Student: The target is a carboxymuconolactone decarboxylase family protein from a Chloroflexota bacterium, and its sequence mixes many acidic residues with greasy ones. How does a nanobody cover such a surface without stranding charges away from water?

Tutor: We can explore that change by change, bearing in mind that every structure and every shift in binding here is computed, not measured.

Student: Here is the target: MTQQTEEESPIRALLGDVAPRLADLTEEVVVDQLWEHEGGISKRDRSFMTVATLTALYRTEQLRAHIGMALENGVTREEIGEIITHMAAYAGWPCAVNAAIVAGEVYEELDG

And the starting nanobody: QVQLQESGGGLVQAGGSLRLSCAASGRTLRNYIVGWFRQAPGKEREFVAAVIVRLDYTYNADSVKGRFTISRDNAKNTVSLQMNSLKPEDTAVYYCAAVPEYKGYSKKWDYWGQGTQVTVSS

Backbone model:
């Protein structure tokens, strides 16, 4: 008994049954050590790269989450549109169109 | 902002069934992850079940697997918990909680209902 029980997070609630180590590593590495790391690049810059990468790789579900996170990290809706447009040239037109649709869905949820 | 209200709790004999409902106002739950938690007197709150509403992807805690089923109703903007084969140890206040899907790797749930009491008698 070397760890305190943490509050059940949405990540752990959804992944913990199937992939408990993935849930642990997501919280410990991705959140705590990557996104919360101070220094190097900002959370805003991380969100730029993440939105671009998920657009290019056609990762619709993760892109939905990361567009929302990008907005929280200070990326504007105009900037998200520019990231997506840029990726059309370097990753392909269909993935950029997909990303724009996903962004629109996120914005509708935020606006009510 | 979304506001959550649980209903459907009550007193039931062991082996019986209840259906809890979590109704949302303010926003549609379609783009939310919704979870059910419970807290018995003197115990810490524990996870029961969750659904990614858009995908109808569900997950149940081991203690209730096979007995409880979480489901969504987009038309009514509700998430329900069907509880079958109830045991006295299921006695608790049941809470629904929600987080927007775009915050899906958040460590915390943003919105909580007020809770509904479920009491399972021997």

Tutor: Numbering runs sequentially along each chain, without an antibody scheme. The starting design is our running best, though it has no reliable predicted pose.

Student: Take L55E in CDR2, where Leu55 has no known partner. Label the variant as a predicted gain, loss or neutral for binding.

Tutor: Neutral, so the start stays. Glu55 lies near the target's Glu61, and like charges offer no obvious attraction.

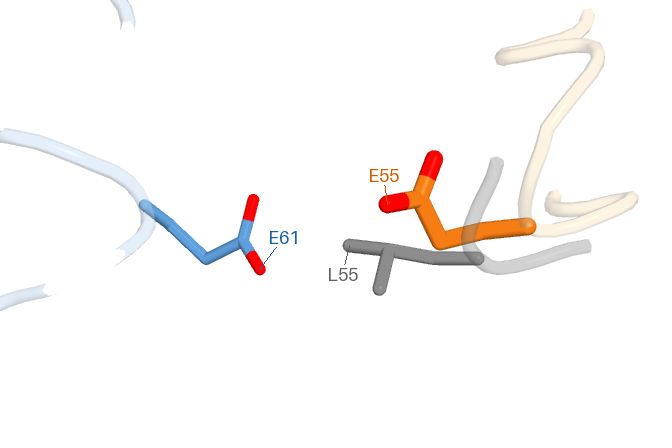
L55E beside the target's Glu61, with the old side chain gray, the new one orange and target residues blue. Throughout, dashed lines are the polar contacts of just the one model drawn; some don't hold up in repeat predictions, and the text doesn't count them.

Student: Would E101S/S106W, at two CDR3 positions without established contacts, be a gain or a loss?

Tutor: Neither is predicted. Removing a charge and adding a large ring leaves the pose unresolved.

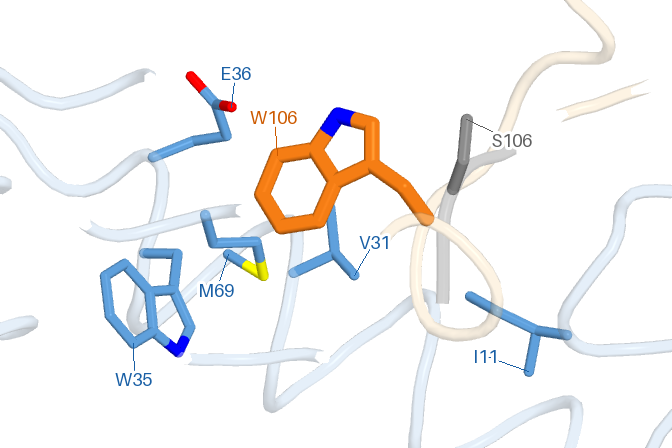
S106W with the target's Ile11, Val31, Trp35, Glu36 and Met69.

Student: Does L55E/K103R bind more tightly or more loosely than the running best? CDR3's Lys103 has no defined partner either.

Tutor: About as well, in the model. Arg103 packs against the target's Glu72 and forms a salt bridge with it. Glu55 pairs with the target's Arg64 but remains near its Glu61. Plausible charge pairs evidently don't guarantee an improvement.

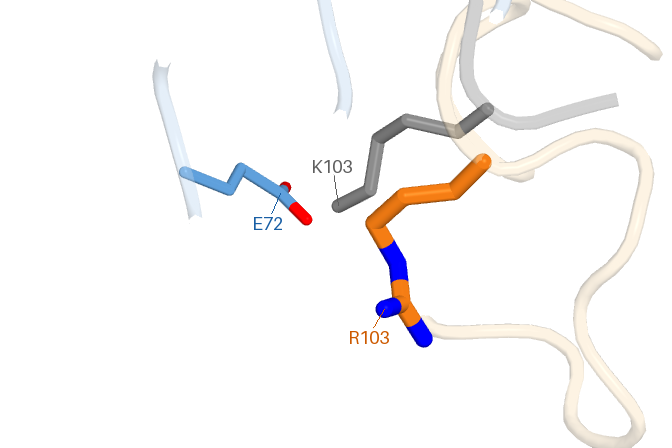
K103R with the target's Glu72.

Student: How would you label Y32R/I33L, at CDR1 residues whose contacts are unknown?

Tutor: Predicted neutral. The pose is still uncertain, so neither new side chain can be assigned a role.

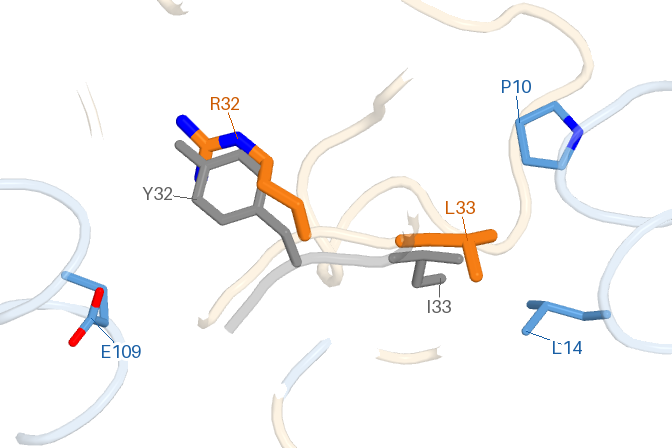
Y32R/I33L with the target's Pro10, Leu14 and Glu109.

Student: Y105F removes the hydroxyl from a CDR3 tyrosine with no settled placement. Gain or loss?

Tutor: Neither is expected. Phe105 rests against the target's Thr26, and the hydroxyl seems dispensable in this background.

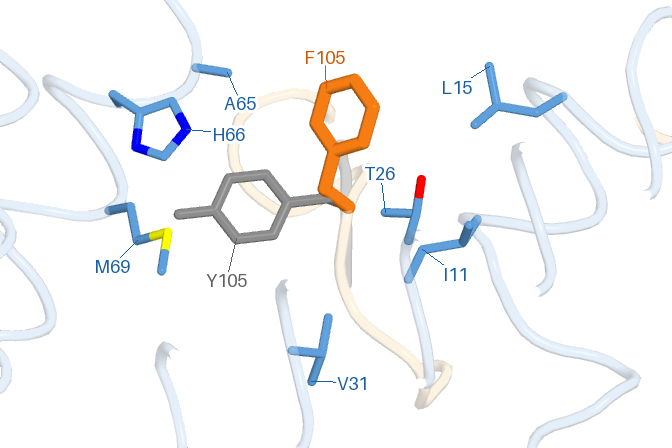
Y105F with target residues including Ile11, Thr26, His66 and Met69.

Student: Does R27K tighten or loosen binding? Arg27, in CDR1, has no dependable contacts.

Tutor: Predicted binding is about the same. Lys27 keeps the positive charge and only grazes the target's Leu110.

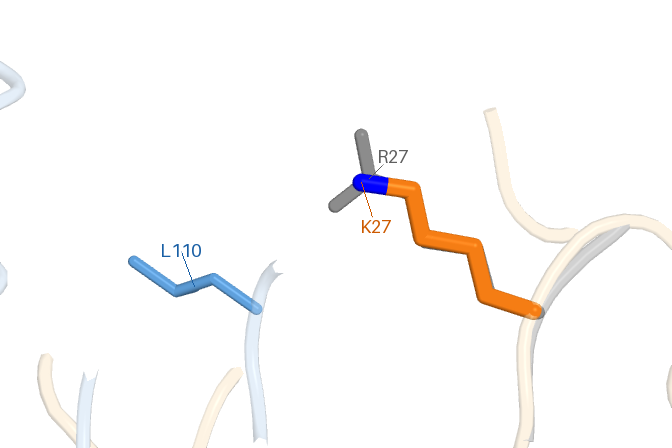
R27K near the target's Leu110, with the old binder laid onto the new pose.

Student: Label W109L, which shrinks a CDR3 tryptophan whose partners are undetermined.

Tutor: A predicted loss, so Trp109 stays. Leucine lacks the broad ring and its hydrogen-bond donor, but with neither pose trustworthy, contacts can't explain the result.

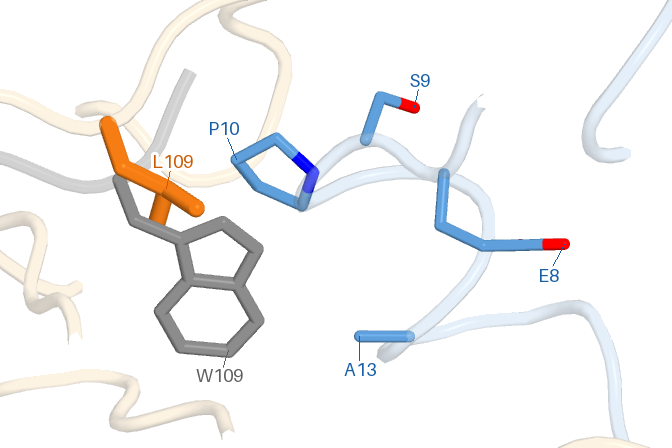
W109L with the target's Glu8, Ser9, Pro10 and Ala13.

Student: Would I33S/Y57E be a gain or a loss? These CDR1 and CDR2 residues have no clear contacts to begin with.

Tutor: Neither, by prediction. Ser33 brushes the target's Leu14, and Glu57 finds no lasting partner.

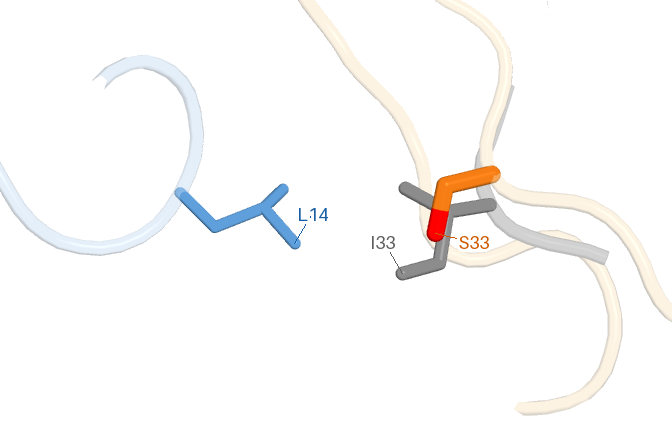
I33S with the target's Leu14.

Student: Is Y59F/K107S tighter or looser? Tyr59 in CDR2 and Lys107 in CDR3 are likewise unplaced.

Tutor: It is modelled to bind about as well. Dropping a hydroxyl and a charge yields no convincing pose.

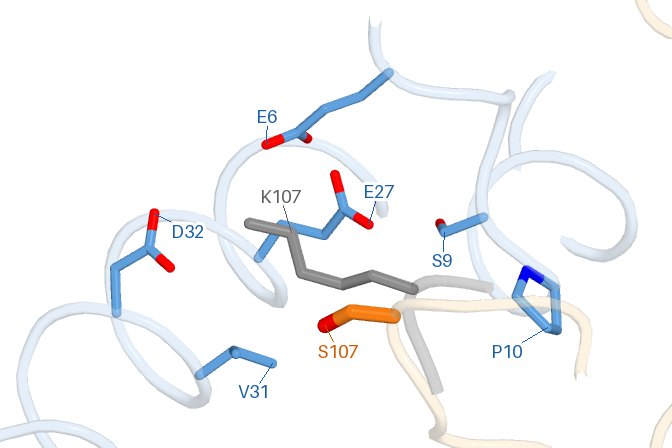
K107S with target residues including Glu27, Val31 and Asp32.

Student: What label goes on Y57F/Y105M, replacing two tyrosines with no assigned partners?

Tutor: Neutral in the predictions. Both replacements are less polar, but the docking remains too uncertain to interpret.

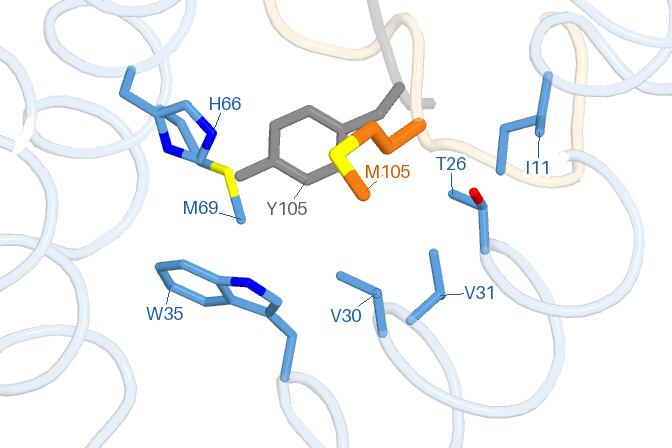
Y105M with target residues including Ile11, Val30, Val31 and Trp35.

Student: R27N removes the charge from that unplaced CDR1 arginine. Gain or loss?

Tutor: Neither is predicted, and Asn27 makes no consistent contact. The starting design remains the running best.

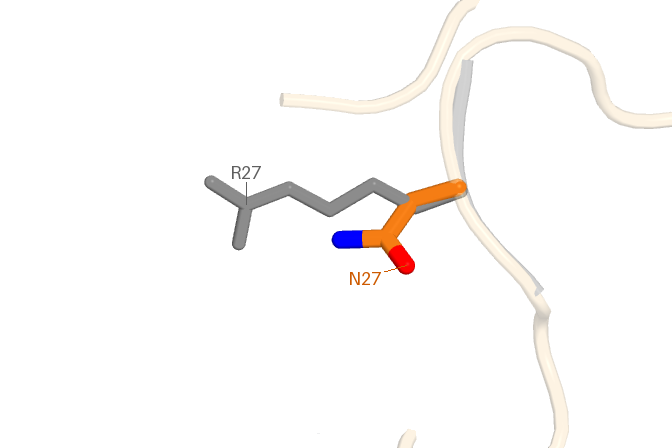
R27N, with the old binder laid onto the new pose and no target residue close enough to draw.

Student: Does Y59V bind more tightly or more loosely? Tyr59 still has no known partner.

Tutor: More tightly, in the model, and it becomes the running best. Val59 only skims the target's Ala13, which explains little. Since phenylalanine brought no gain alongside K107S, perhaps a smaller side chain lets the surfaces approach.

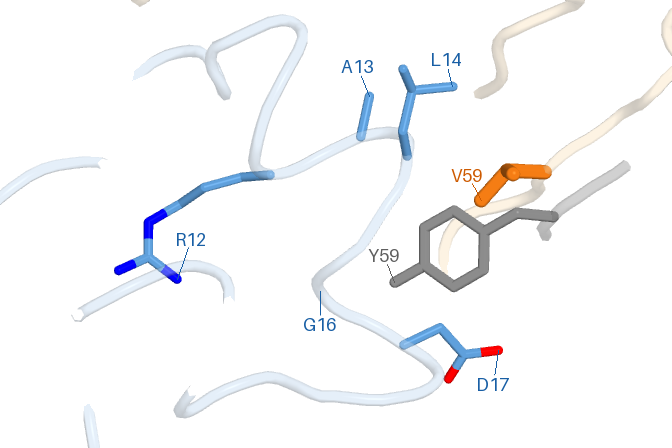
Y59V with the target's Arg12, Ala13, Leu14, Gly16 and Asp17.

Student: Label K103R/G104I. In this running best, Lys103 has no steady partner, and Gly104 lightly touches the target's Pro10, Ile11 and Leu14.

Tutor: A large predicted gain, and both changes are carried forward. Arg103 forms a salt bridge with the target's Glu72, while Ile104 packs against its Ile11 and Leu14. The binder's Val59 now meets Leu14 too, although Lys107 leaves the target's Glu27. Isoleucine plausibly covers greasy surface that glycine leaves bare. K103R brought no gain alongside L55E earlier, but neither change is tested alone, so the credit belongs to the pair.

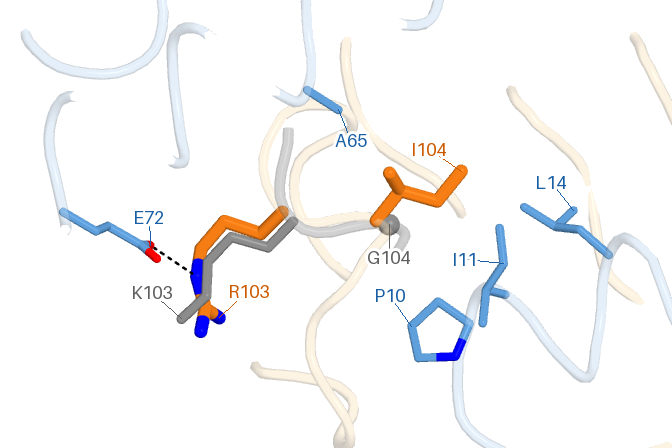
K103R/G104I with the target's Pro10, Ile11, Leu14, Ala65 and Glu72.

Student: Would A50K be a gain or a loss? Ala50, in CDR2, just reaches the target's Leu14.

Tutor: A large predicted loss, so Ala50 stays. Lys50 makes a salt bridge with the target's Asp17, packs on its Ala13 and hydrogen-bonds to that residue's backbone. Among other shifts, however, the binder's Phe47 loses Ala13 and its Val59 loses Leu14. A long, charged side chain probably disrupts hydrophobic packing worth more than the new polar contacts.

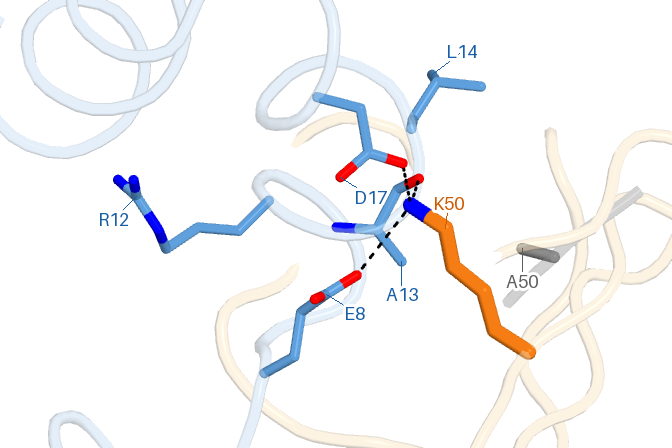
A50K with the target's Glu8, Arg12, Ala13, Leu14 and Asp17.

Student: Is R54K/S106L tighter or looser? CDR2's Arg54 has a salt bridge with the target's Glu61 and packs against its Arg64 despite their like charges. Ser106 brushes the target's Ser9 and Pro10.

Tutor: Far looser, by prediction, and it is set aside. Lys54 loses the bridge and the packing but stays near Arg64's charge. Leu106 only grazes the target's Glu72. Arginine's flat, far-reaching guanidinium may suit this spot better than lysine's amine, though either change could be responsible.

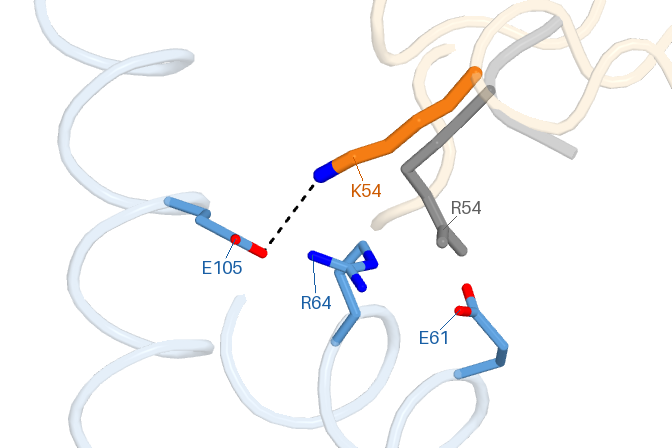
R54K with the target's Glu61, Arg64 and Glu105.

Student: Label Y105W. Tyr105 now packs against the target's Thr26 and Ala65.

Tutor: A predicted loss, so tyrosine stays. Trp105 keeps Thr26 and trades Ala65 for the target's Ile11. The binder's Arg27 and Arg103 also gain contacts, so contacts alone don't explain the decline. The double ring may simply fit less well. Phenylalanine, and methionine within a pair, were neutral, though in the starting background.

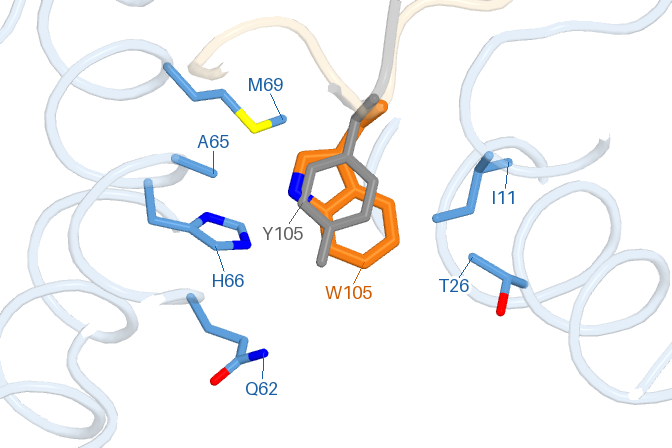
Y105W with target residues including Ile11, Thr26, Ala65 and Met69.

Student: Would N31G/D56G be a gain or a loss? Asn31 in CDR1 packs on the target's Glu109, while Asp56 in CDR2 has no regular partner.

Tutor: A predicted gain, giving a new running best. Gly31 hardly touches Glu109, and Gly56 has no steady contact. Elsewhere, the binder's Arg27 hydrogen-bonds to the backbone of the target's Leu110, Arg103 packs on its Glu72, and Lys107 returns to its Glu27. Glycine may let the loops settle, and removing an aspartate may ease repulsion from an acidic target. The two effects can't be separated.

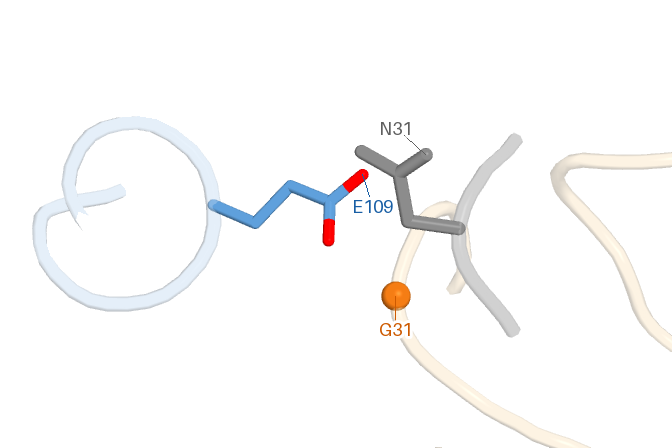
N31G with the target's Glu109.

Student: Does L55E bind more tightly or more loosely than this running best? Here Leu55 makes only glancing contact with the target's Glu61.

Tutor: More tightly, in the model, so it is kept. Glu55 again sits near Glu61's like charge, which can't explain a gain. But the binder's Arg54 switches its salt bridge from the target's Glu61 to its Glu109, and the binder's Glu101 is no longer close to Glu61. Tyr105 also shifts from the target's Thr26 onto its Val30 and Val31. The benefit probably comes from this rearrangement. The same change was neutral in the starting design, so background matters.

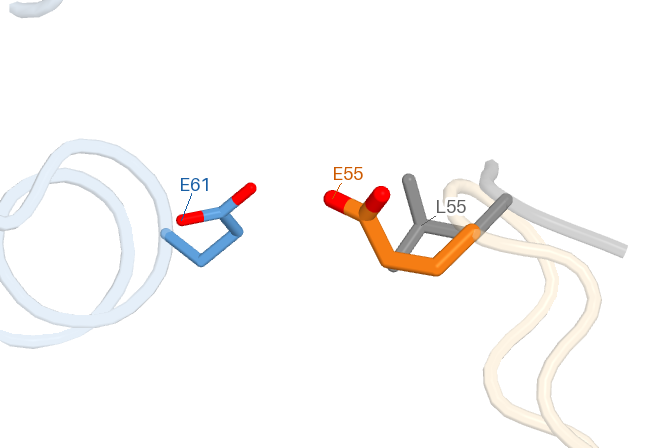
L55E with the target's Glu61.

Student: Which design is best overall?

Tutor: That one, carrying N31G/L55E/D56G/Y59V/K103R/G104I. It is predicted to bind far better than the start, with a confidently modelled interface.

Its sequence is: QVQLQESGGGLVQAGGSLRLSCAASGRTLRGYIVGWFRQAPGKEREFVAAVIVREGYTVNADSVKGRFTISRDNAKNTVSLQMNSLKPEDTAVYYCAAVPEYRIYSKKWDYWGQGTQVTVSS

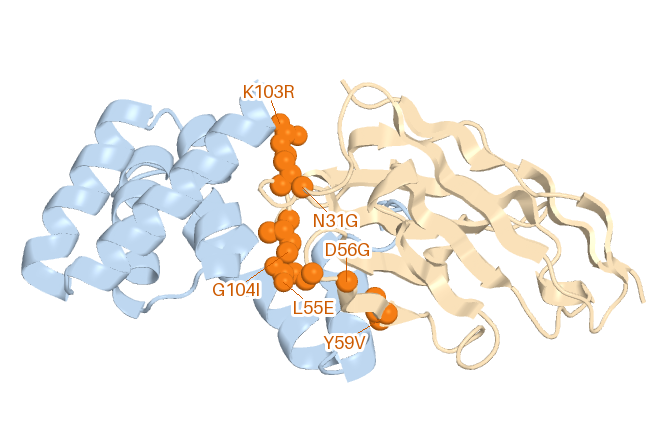
The whole final complex, with the target pale blue, the binder pale orange and side chains that differ from the start as orange spheres.

Student: So what does this target want from a binder?

Tutor: The predictions favor a hydrophobic center with charge pairs around it. The binder's Ile33, Ile52, Val59 and Ile104 gather on the target's Leu14, suggesting branched, nonpolar side chains there. Tyr105 lies against the target's Ile11, Val30, Val31, Trp35, His66 and Met69, and Tyr102 covers its Ala65, Gly68, Glu72 and Leu110. Trp109 packs on the target's Ser9 and Pro10 and hydrogen-bonds to its Glu8 backbone, while framework aromatics Phe37, Phe47 and Trp112 meet the same N-terminal stretch.

Around that center, the model favors basic side chains facing the target's acids: Arg30 and Arg54 with Glu109, Arg103 with Glu72, Lys65 with Asp17, and Lys107 with Asp32. Many of these contacts are never tested individually.

The predictions also favor keeping binder position 50 small and taking glycines at 31 and 56 together. They argue against lysine at 50, tryptophan at 105, leucine at 109 and the R54K/S106L pair. A new salt bridge seems a poor trade for disturbed packing, while a nearby like charge can be tolerated when the rest of the interface fits.